# Minibinder substitutions against a DUF19 domain-containing protein

The target is a DUF19 domain-containing protein from Araneus ventricosus.

Target sequence: MVVIYGFSMDPESLNIYYDCYNFGNCVSDGQSHQKLQHCISNVTAQDLEEAYQYVNGGFFKYKSSDEVDAVKEYCSYKGQQKRDAFDETLNGVLSYKMKVCASSQEQDQCTRFKKALNCFFPILEEFHEQGKC

Starting binder sequence: MEVPELLVRLLRANLYAIEGSKAALRAARRYAKEAKRAIKHVKNPKIRAAYEEILRDGEDVLEGVERYGDDPAAREIIKAKSRQMGQKILDH

Here is the predicted structure of the unmutated complex.
Amino acid sequence: MVVIYGFSMDPESLNIYYDCYNFGNCVSDGQSHQKLQHCISNVTAQDLEEAYQYVNGGFFKYKSSDEVDAVKEYCSYKGQQKRDAFDETLNGVLSYKMKVCASSQEQDQCTRFKKALNCFFPILEEFHEQGKC
Amino acid sequence: MEVPELLVRLLRANLYAIEGSKAALRAARRYAKEAKRAIKHVKNPKIRAAYEEILRDGEDVLEGVERYGDDPAAREIIKAKSRQMGQKILDH
């Protein structure tokens, strides 16, 4: 069966993204984590911090003051709280990307986010196909 | 609520509505209505057209759920349309 490459927003795909994000960022400290970090390297630290503030400002209220600590906080969550945090953070990140891409003065940032997201989700699908999550 | 958030929330609500959630169906109706109104105020015509295209996909999913939600074959077609909407959100 040929695996469809790309971003999918059906309930099955959302479960895959959740499980595999948790694997890659909260459980794995090896090659899988590094693959996700490679995708994230398409954006700057400033880009990540701005996206975090946008998420925190209207989607999910992390207690942490910056993105790095927020990932640690997220990984400490369990059950429905963790799922809610994932779902709202994803909503916020996608919303932030679209907002940036609508700004004529932020097109370099738009391009960086597009590259990161189009790298990130296929890697999560790959983890799933490999049985890691 | 700005257009980007409305479209992303519509996409999510549609996905749960496809699976039978009546609360998600009600939310999707609200988000679609609000998005249609908010898009009218987007001044840049290229951005407005892109948002309208994404919204059209979301409205097609919503209509499909309302009319054919109990038909497994139709549900697969509706899911495919939802994937199309999601990809446009990512690519925009």

All structures here are computed, so every effect on binding is a prediction rather than a measurement.

## R to W at position 9

In helix 1 of the starting binder, R9 rests against the target's F59 and forms a salt bridge with its E88. With W here, predicted binding is greatly reduced. W9 still meets F59 but cannot pair with E88, which suggests that an aromatic ring is a poor trade for the positive charge.

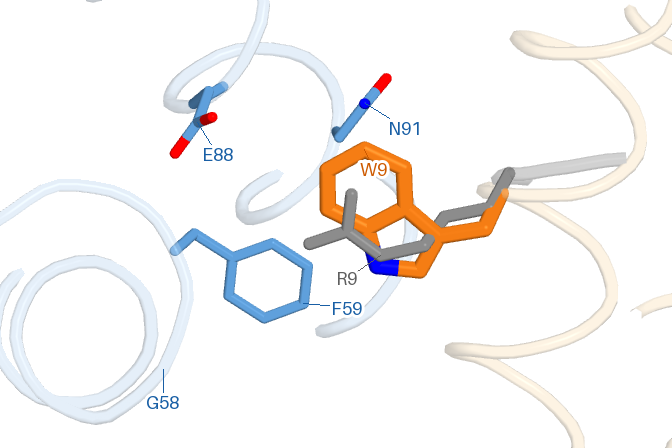
R to W at position 9 beside target G58, F59, E88 and N91, with the old side chain gray, the new one orange and target residues blue. Each close-up shows one of several predicted models, with close polar atoms joined by dashes; the text counts only contacts that most of the models share.

## L to K at position 15 and L to K at position 90

The binder's L15, in helix 1, lies against target M9, D10, P11 and L14. Its L90, in helix 4, contacts target F7, L117 and N118, and hydrogen bonds to K97 through the backbone. This variant comes out far behind in the prediction, with no reliable bound arrangement. Placing charges on largely nonpolar surfaces is probably costly, though neither substitution can be blamed individually.

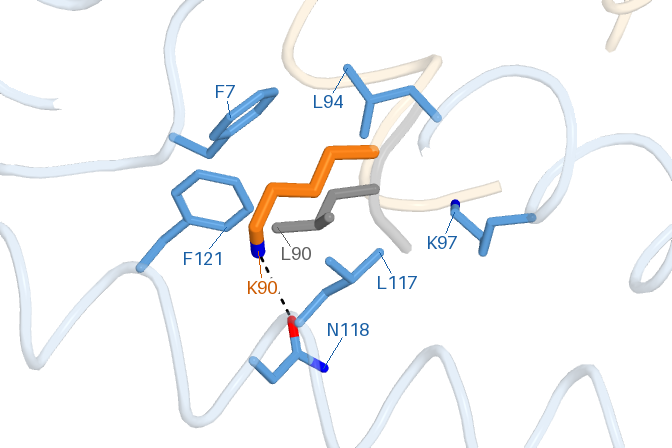
L to K at position 90, with target F7, L94, K97, L117, N118 and F121.

## E to N at position 5

E5, in the binder's helix 1, leans on the target's F59. Predicted binding is essentially unchanged with N, and the starting design stays in place. N5 keeps the F59 contact and adds a backbone hydrogen bond with target S95. Elsewhere, binder S82 gains a hydrogen bond to the target's M9 backbone and binder R83 pairs with target D10, while small losses occur at binder P4 and L90.

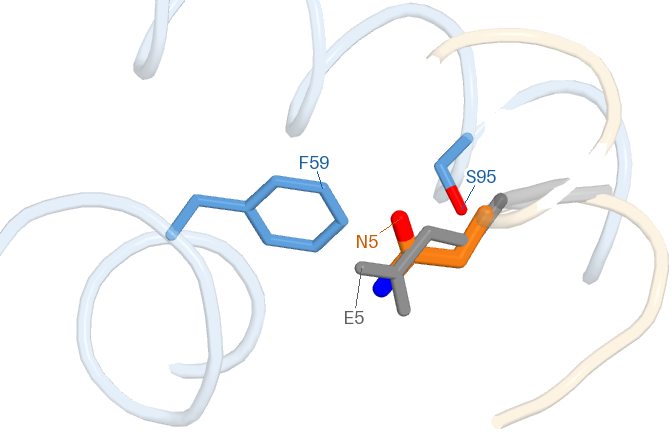
E to N at position 5, with target F59 and S95.

## E to L at position 5

The same binder glutamate, next to target F59, now becomes leucine. The variant falls well behind the starting design in the prediction. L5 still touches F59, while binder R12 loses its hydrogen bond to target N91. Position 5 may prefer a polar side chain despite its aromatic neighbor, but the contacts give no clear explanation.

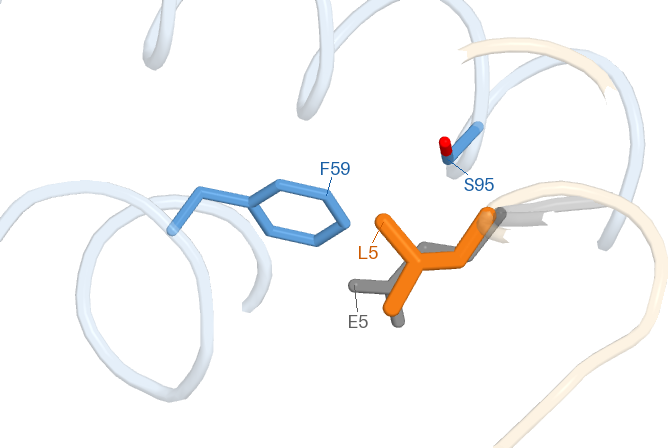
E to L at position 5, with target F59 and S95.

## P to A at position 4 and E to R at position 5

The binder's P4 sits against target S95, M98 and K99, and the adjacent E5 touches target F59. Replacing both sharply reduces predicted binding, and the model finds no dependable placement for the binder. The loss of the proline ring or the added positive charge near target K99 could be responsible; the two effects cannot be separated.

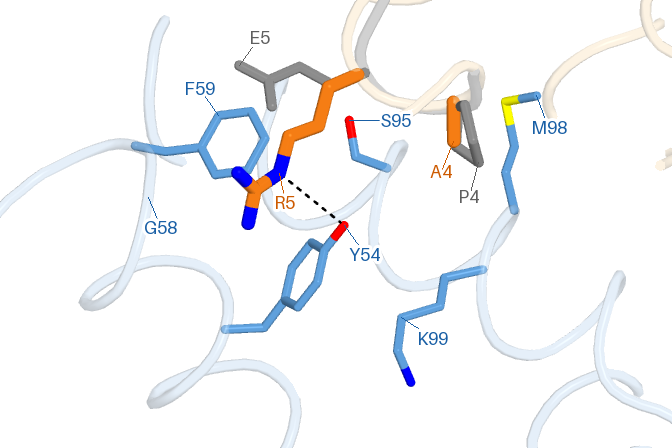
P to A at position 4 and E to R at position 5, with target Y54, G58, F59, S95, M98 and K99.

## E to Q at position 19

Farther along the binder's helix 1, E19 contacts the target's P11. With Q, predicted binding is greatly improved, and this variant becomes the best design so far.

Q19 keeps the P11 contact. Binder S82 gains a hydrogen bond to the target's M9 backbone, and binder R83 a salt bridge with target D10, but both also appear with N5 and bring no net benefit there. A likelier reason is charge: P11 lies between the target's acidic D10 and E12, and glutamine would remove repulsion while keeping nearly the same shape.

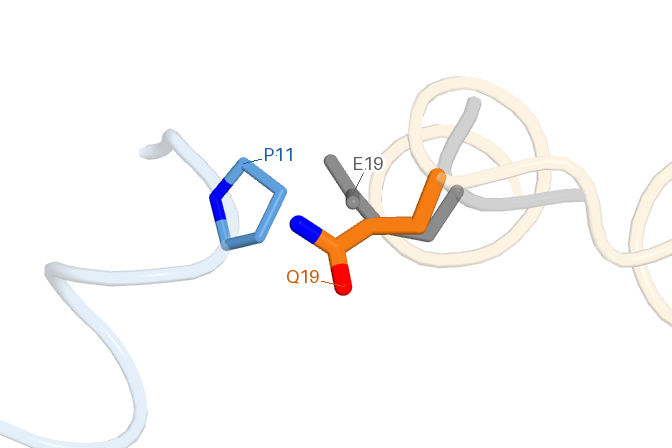
E to Q at position 19, with target P11.

## L to V at position 11 and Y to F at position 51

Binder L11, in helix 1, touches target M9, and binder Y51, in helix 3, touches target M98. Against the Q19 design, this pair comes out far behind in the prediction. Both contacts survive, and binder L7 also reaches M98, so the contacts do not explain the drop. Valine's weaker helix preference or the missing tyrosine hydroxyl may unsettle the binder itself.

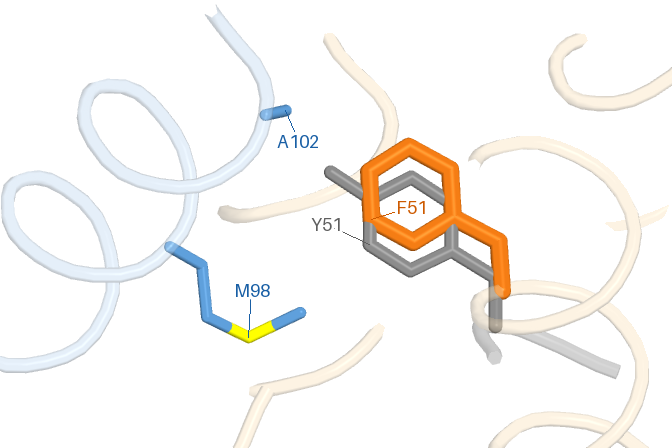
Y to F at position 51, with target M98 and A102.

## V to M at position 8 and R to P at position 9

The binder's V8 nestles against target N91 and L94, while its R9 engages target F59 and E88. Predicted binding is much reduced, and no trustworthy complex emerges. Proline removes the charge that pairs with E88 and tends to break helices, making it a plausible cause, but the longer methionine could also crowd the interface.

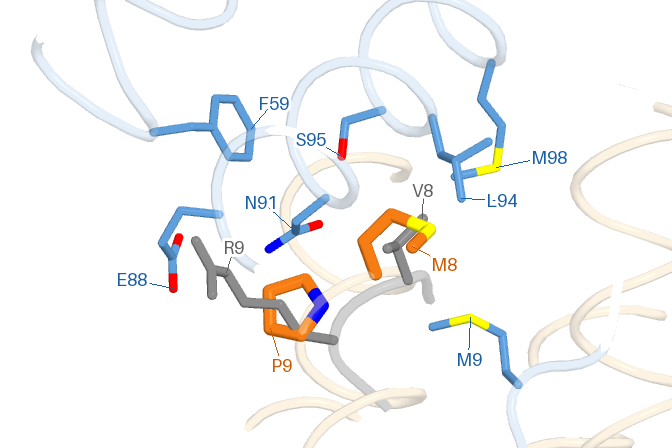
V to M at position 8 and R to P at position 9, with target M9, F59, E88, N91, L94, S95 and M98.

## E to Q at position 5

Binder E5 still rests on target F59 in the best design so far. Changing it to glutamine reduces predicted binding. Q5 keeps the contact, leaving no visible cause. Since N is tolerated here in the starting design, neither loss of charge nor polarity alone accounts for the results at this position.

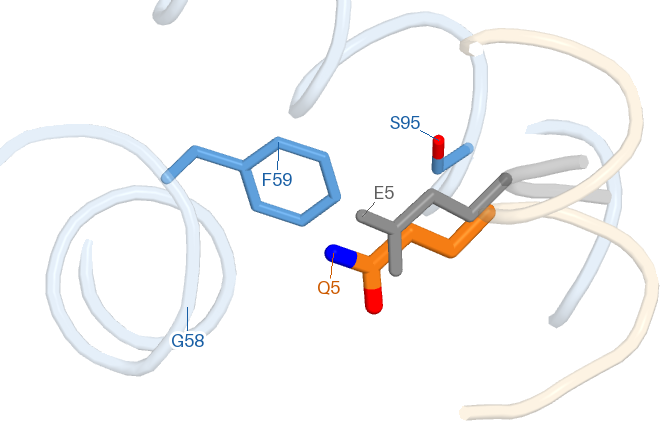
E to Q at position 5, with target G58, F59 and S95.

## I to Q at position 54

I54, in the binder's helix 3, only grazes the target's M98. The glutamine variant is far behind in the prediction. Q54 has no lasting contact with the target, several helix 1 contacts shift, and binder S82 loses its hydrogen bond to the target's M9 backbone. The isoleucine probably supports the binder's hydrophobic core, a job that a polar amide does poorly.

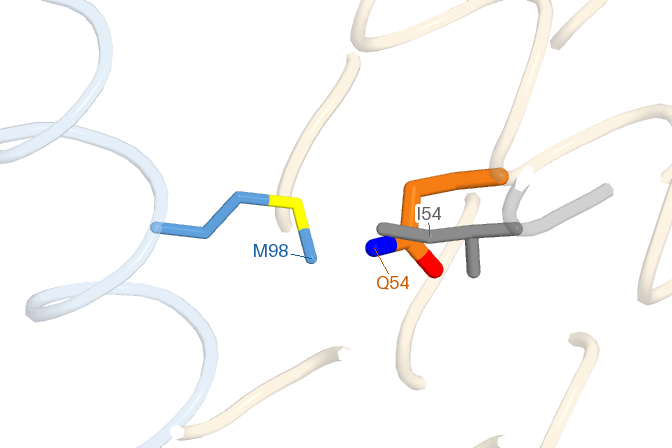
I to Q at position 54, with target M98.

## L to M at position 90

The side chain of binder L90 meets target F7, L117 and N118, and a backbone hydrogen bond links it to target K97. Methionine leaves predicted binding about level and is not kept. M90 retains F7, L117 and the hydrogen bond, exchanging N118 for target F121. This pocket appears to accept either nonpolar side chain.

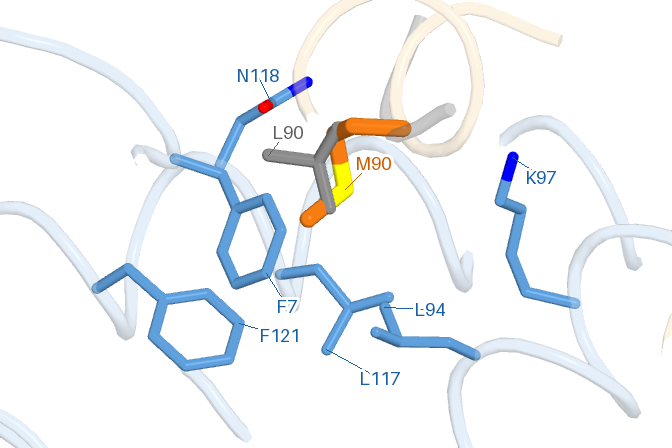
L to M at position 90, with target F7, L94, K97, L117, N118 and F121.

## Q to W at position 87 and H to F at position 92

Binder Q87, in helix 4, hydrogen bonds to the backbone of target F7. The binder's terminal H92 only brushes target K97, C101, C110 and K114. Predicted binding is improved, and both substitutions join Q19 in the best design so far.

W87 keeps the hydrogen bond and lies against target Y5 and F7. F92 settles onto target M98, C101 and A102, with a backbone hydrogen bond to K114. Covering more nonpolar surface probably outweighs the lost contacts of binder L15 with target L14 and binder L90 with target N118, though neither ring can be credited alone.

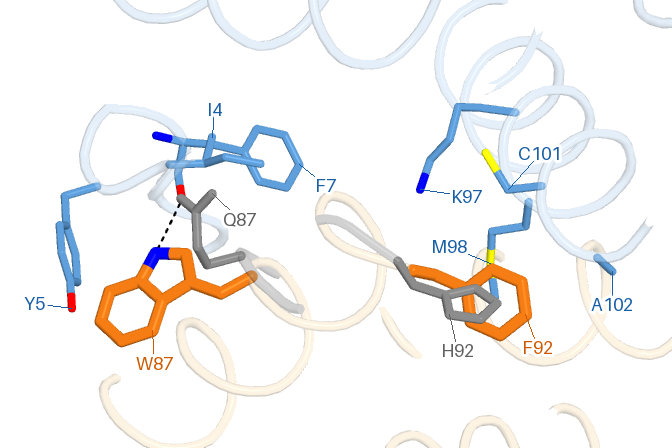
Q to W at position 87 and H to F at position 92, with target I4, Y5, F7, K97, M98, C101 and A102.

## R to A at position 12

R12, in the binder's helix 1, lies along target L14, D87 and N91, forming a salt bridge with D87 and a hydrogen bond with N91. The alanine variant comes out ahead in the prediction and is carried forward as the best design so far.

A12 makes only a faint contact with target N91, so new contacts do not explain the gain. In the starting model, the arginine sits near the target's like-charged R83. Relieving that repulsion, or no longer having to confine a long charged side chain, may be worth more than the lost bonds.

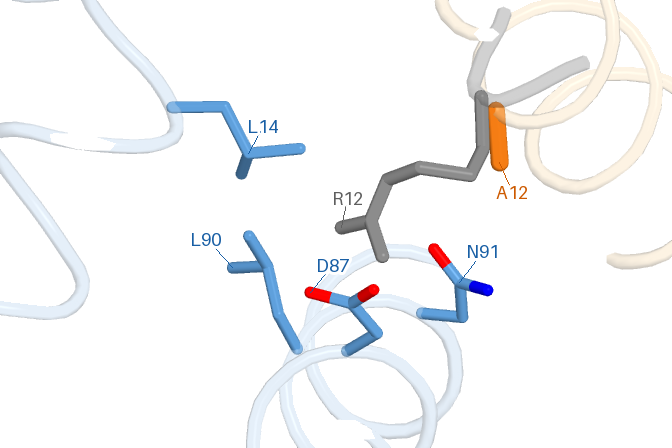
R to A at position 12, with target L14, D87, L90 and N91.

## R to K at position 9 and F to E at position 92

Binder R9 now hydrogen bonds to the target's G58 backbone as well as engaging F59 and E88. Binder F92 covers target M98, C101 and A102 and has a backbone hydrogen bond to K114. Together, the substitutions reduce predicted binding. K9 keeps only F59, and E92 merely skims target K97, C101 and K114. Either loss could matter: lysine lacks arginine's broad hydrogen-bonding group, and glutamate suits a nonpolar patch poorly.

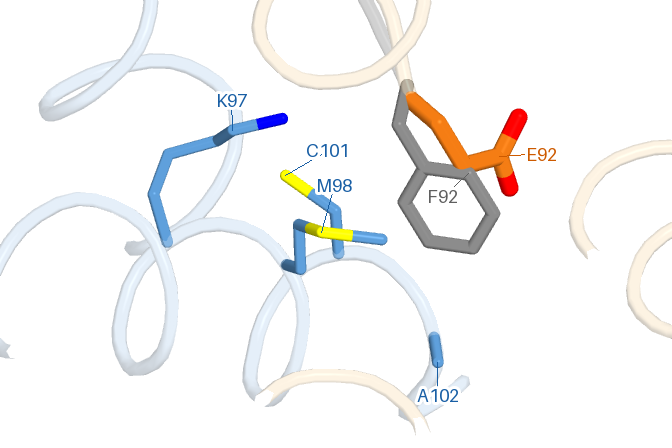
F to E at position 92, with target K97, M98, C101 and A102.

## Y to F at position 16

In the binder's helix 1, Y16 hydrogen bonds to the target's D87. Predicted binding is practically unchanged with F, so the tyrosine stays. Without the hydroxyl, F16 has only a passing contact with D87, suggesting that the bond contributes little, perhaps because water competes for it.

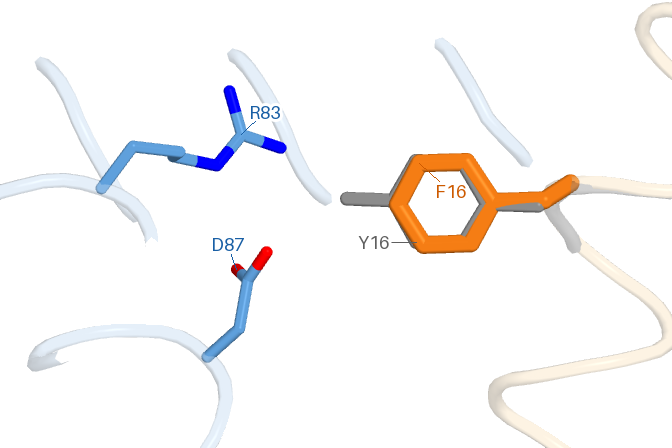
Y to F at position 16, with target R83 and D87.

## D to N at position 91

Binder D91, at the end of helix 4, makes a backbone hydrogen bond with target K114. The asparagine variant is roughly even in the prediction and is not adopted. That bond persists, consistent with the side-chain charge mattering little. Elsewhere, binder L15 regains target L14, while binder W87 loses its hydrogen bond to the target's F7 backbone.

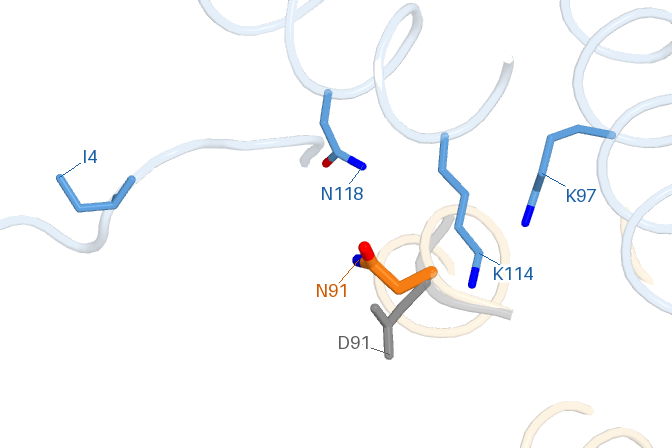
D to N at position 91, with target I4, K97, K114 and N118.

## The resulting design

The best design overall carries R to A at position 12, E to Q at position 19, Q to W at position 87 and H to F at position 92. It comes out far ahead of the starting design in the prediction, and its interface is modeled with confidence.

Final binder sequence: MEVPELLVRLLAANLYAIQGSKAALRAARRYAKEAKRAIKHVKNPKIRAAYEEILRDGEDVLEGVERYGDDPAAREIIKAKSRQMGWKILDF

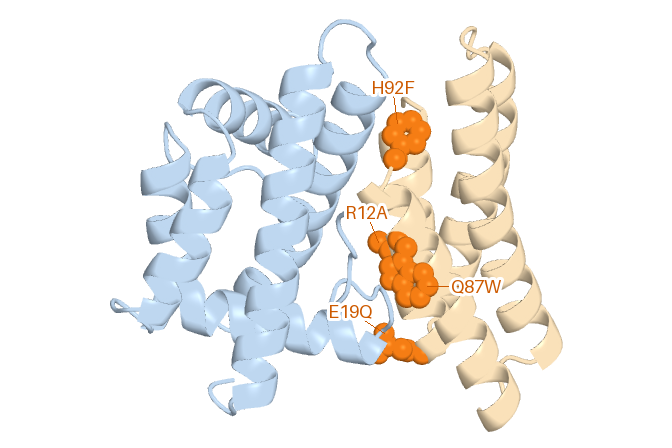
The whole final complex, with the target pale blue, the binder pale orange and the side chains that differ from the start as orange spheres.

## What this target wants from a binder

Along the binder's helix 1, the predictions favor neutral Q19 beside the target's acidic D10 and E12, small A12 facing target N91, and R9 reaching target E88. P4, V8, L11 and L15 supply nonpolar contacts and are best retained, although each is changed only as part of a pair. Position 5 accepts E or N, and position 16 accepts Y or F.

At the binder's C-terminal end, the predictions favor L or M at position 90, in the pocket lined by target F7 and L117. They also favor W87 and F92 together, near target F7 and the patch of M98, C101 and A102. Backbone hydrogen bonds tie this end to target K97 and K114, with either D or N serving at position 91. In helix 3, Y51 covers target M98, and nonpolar I54 probably supports the fold.

The modeled results argue against W at position 9, L or Q at position 5, Q at position 54 and a negative charge at position 19. Paired substitutions also suggest avoiding proline within helix 1 and charged side chains at positions 15, 90 and 92. Salt bridges need judging individually: predicted binding falls in every variant that replaces R9, yet improves when R12 gives way to alanine.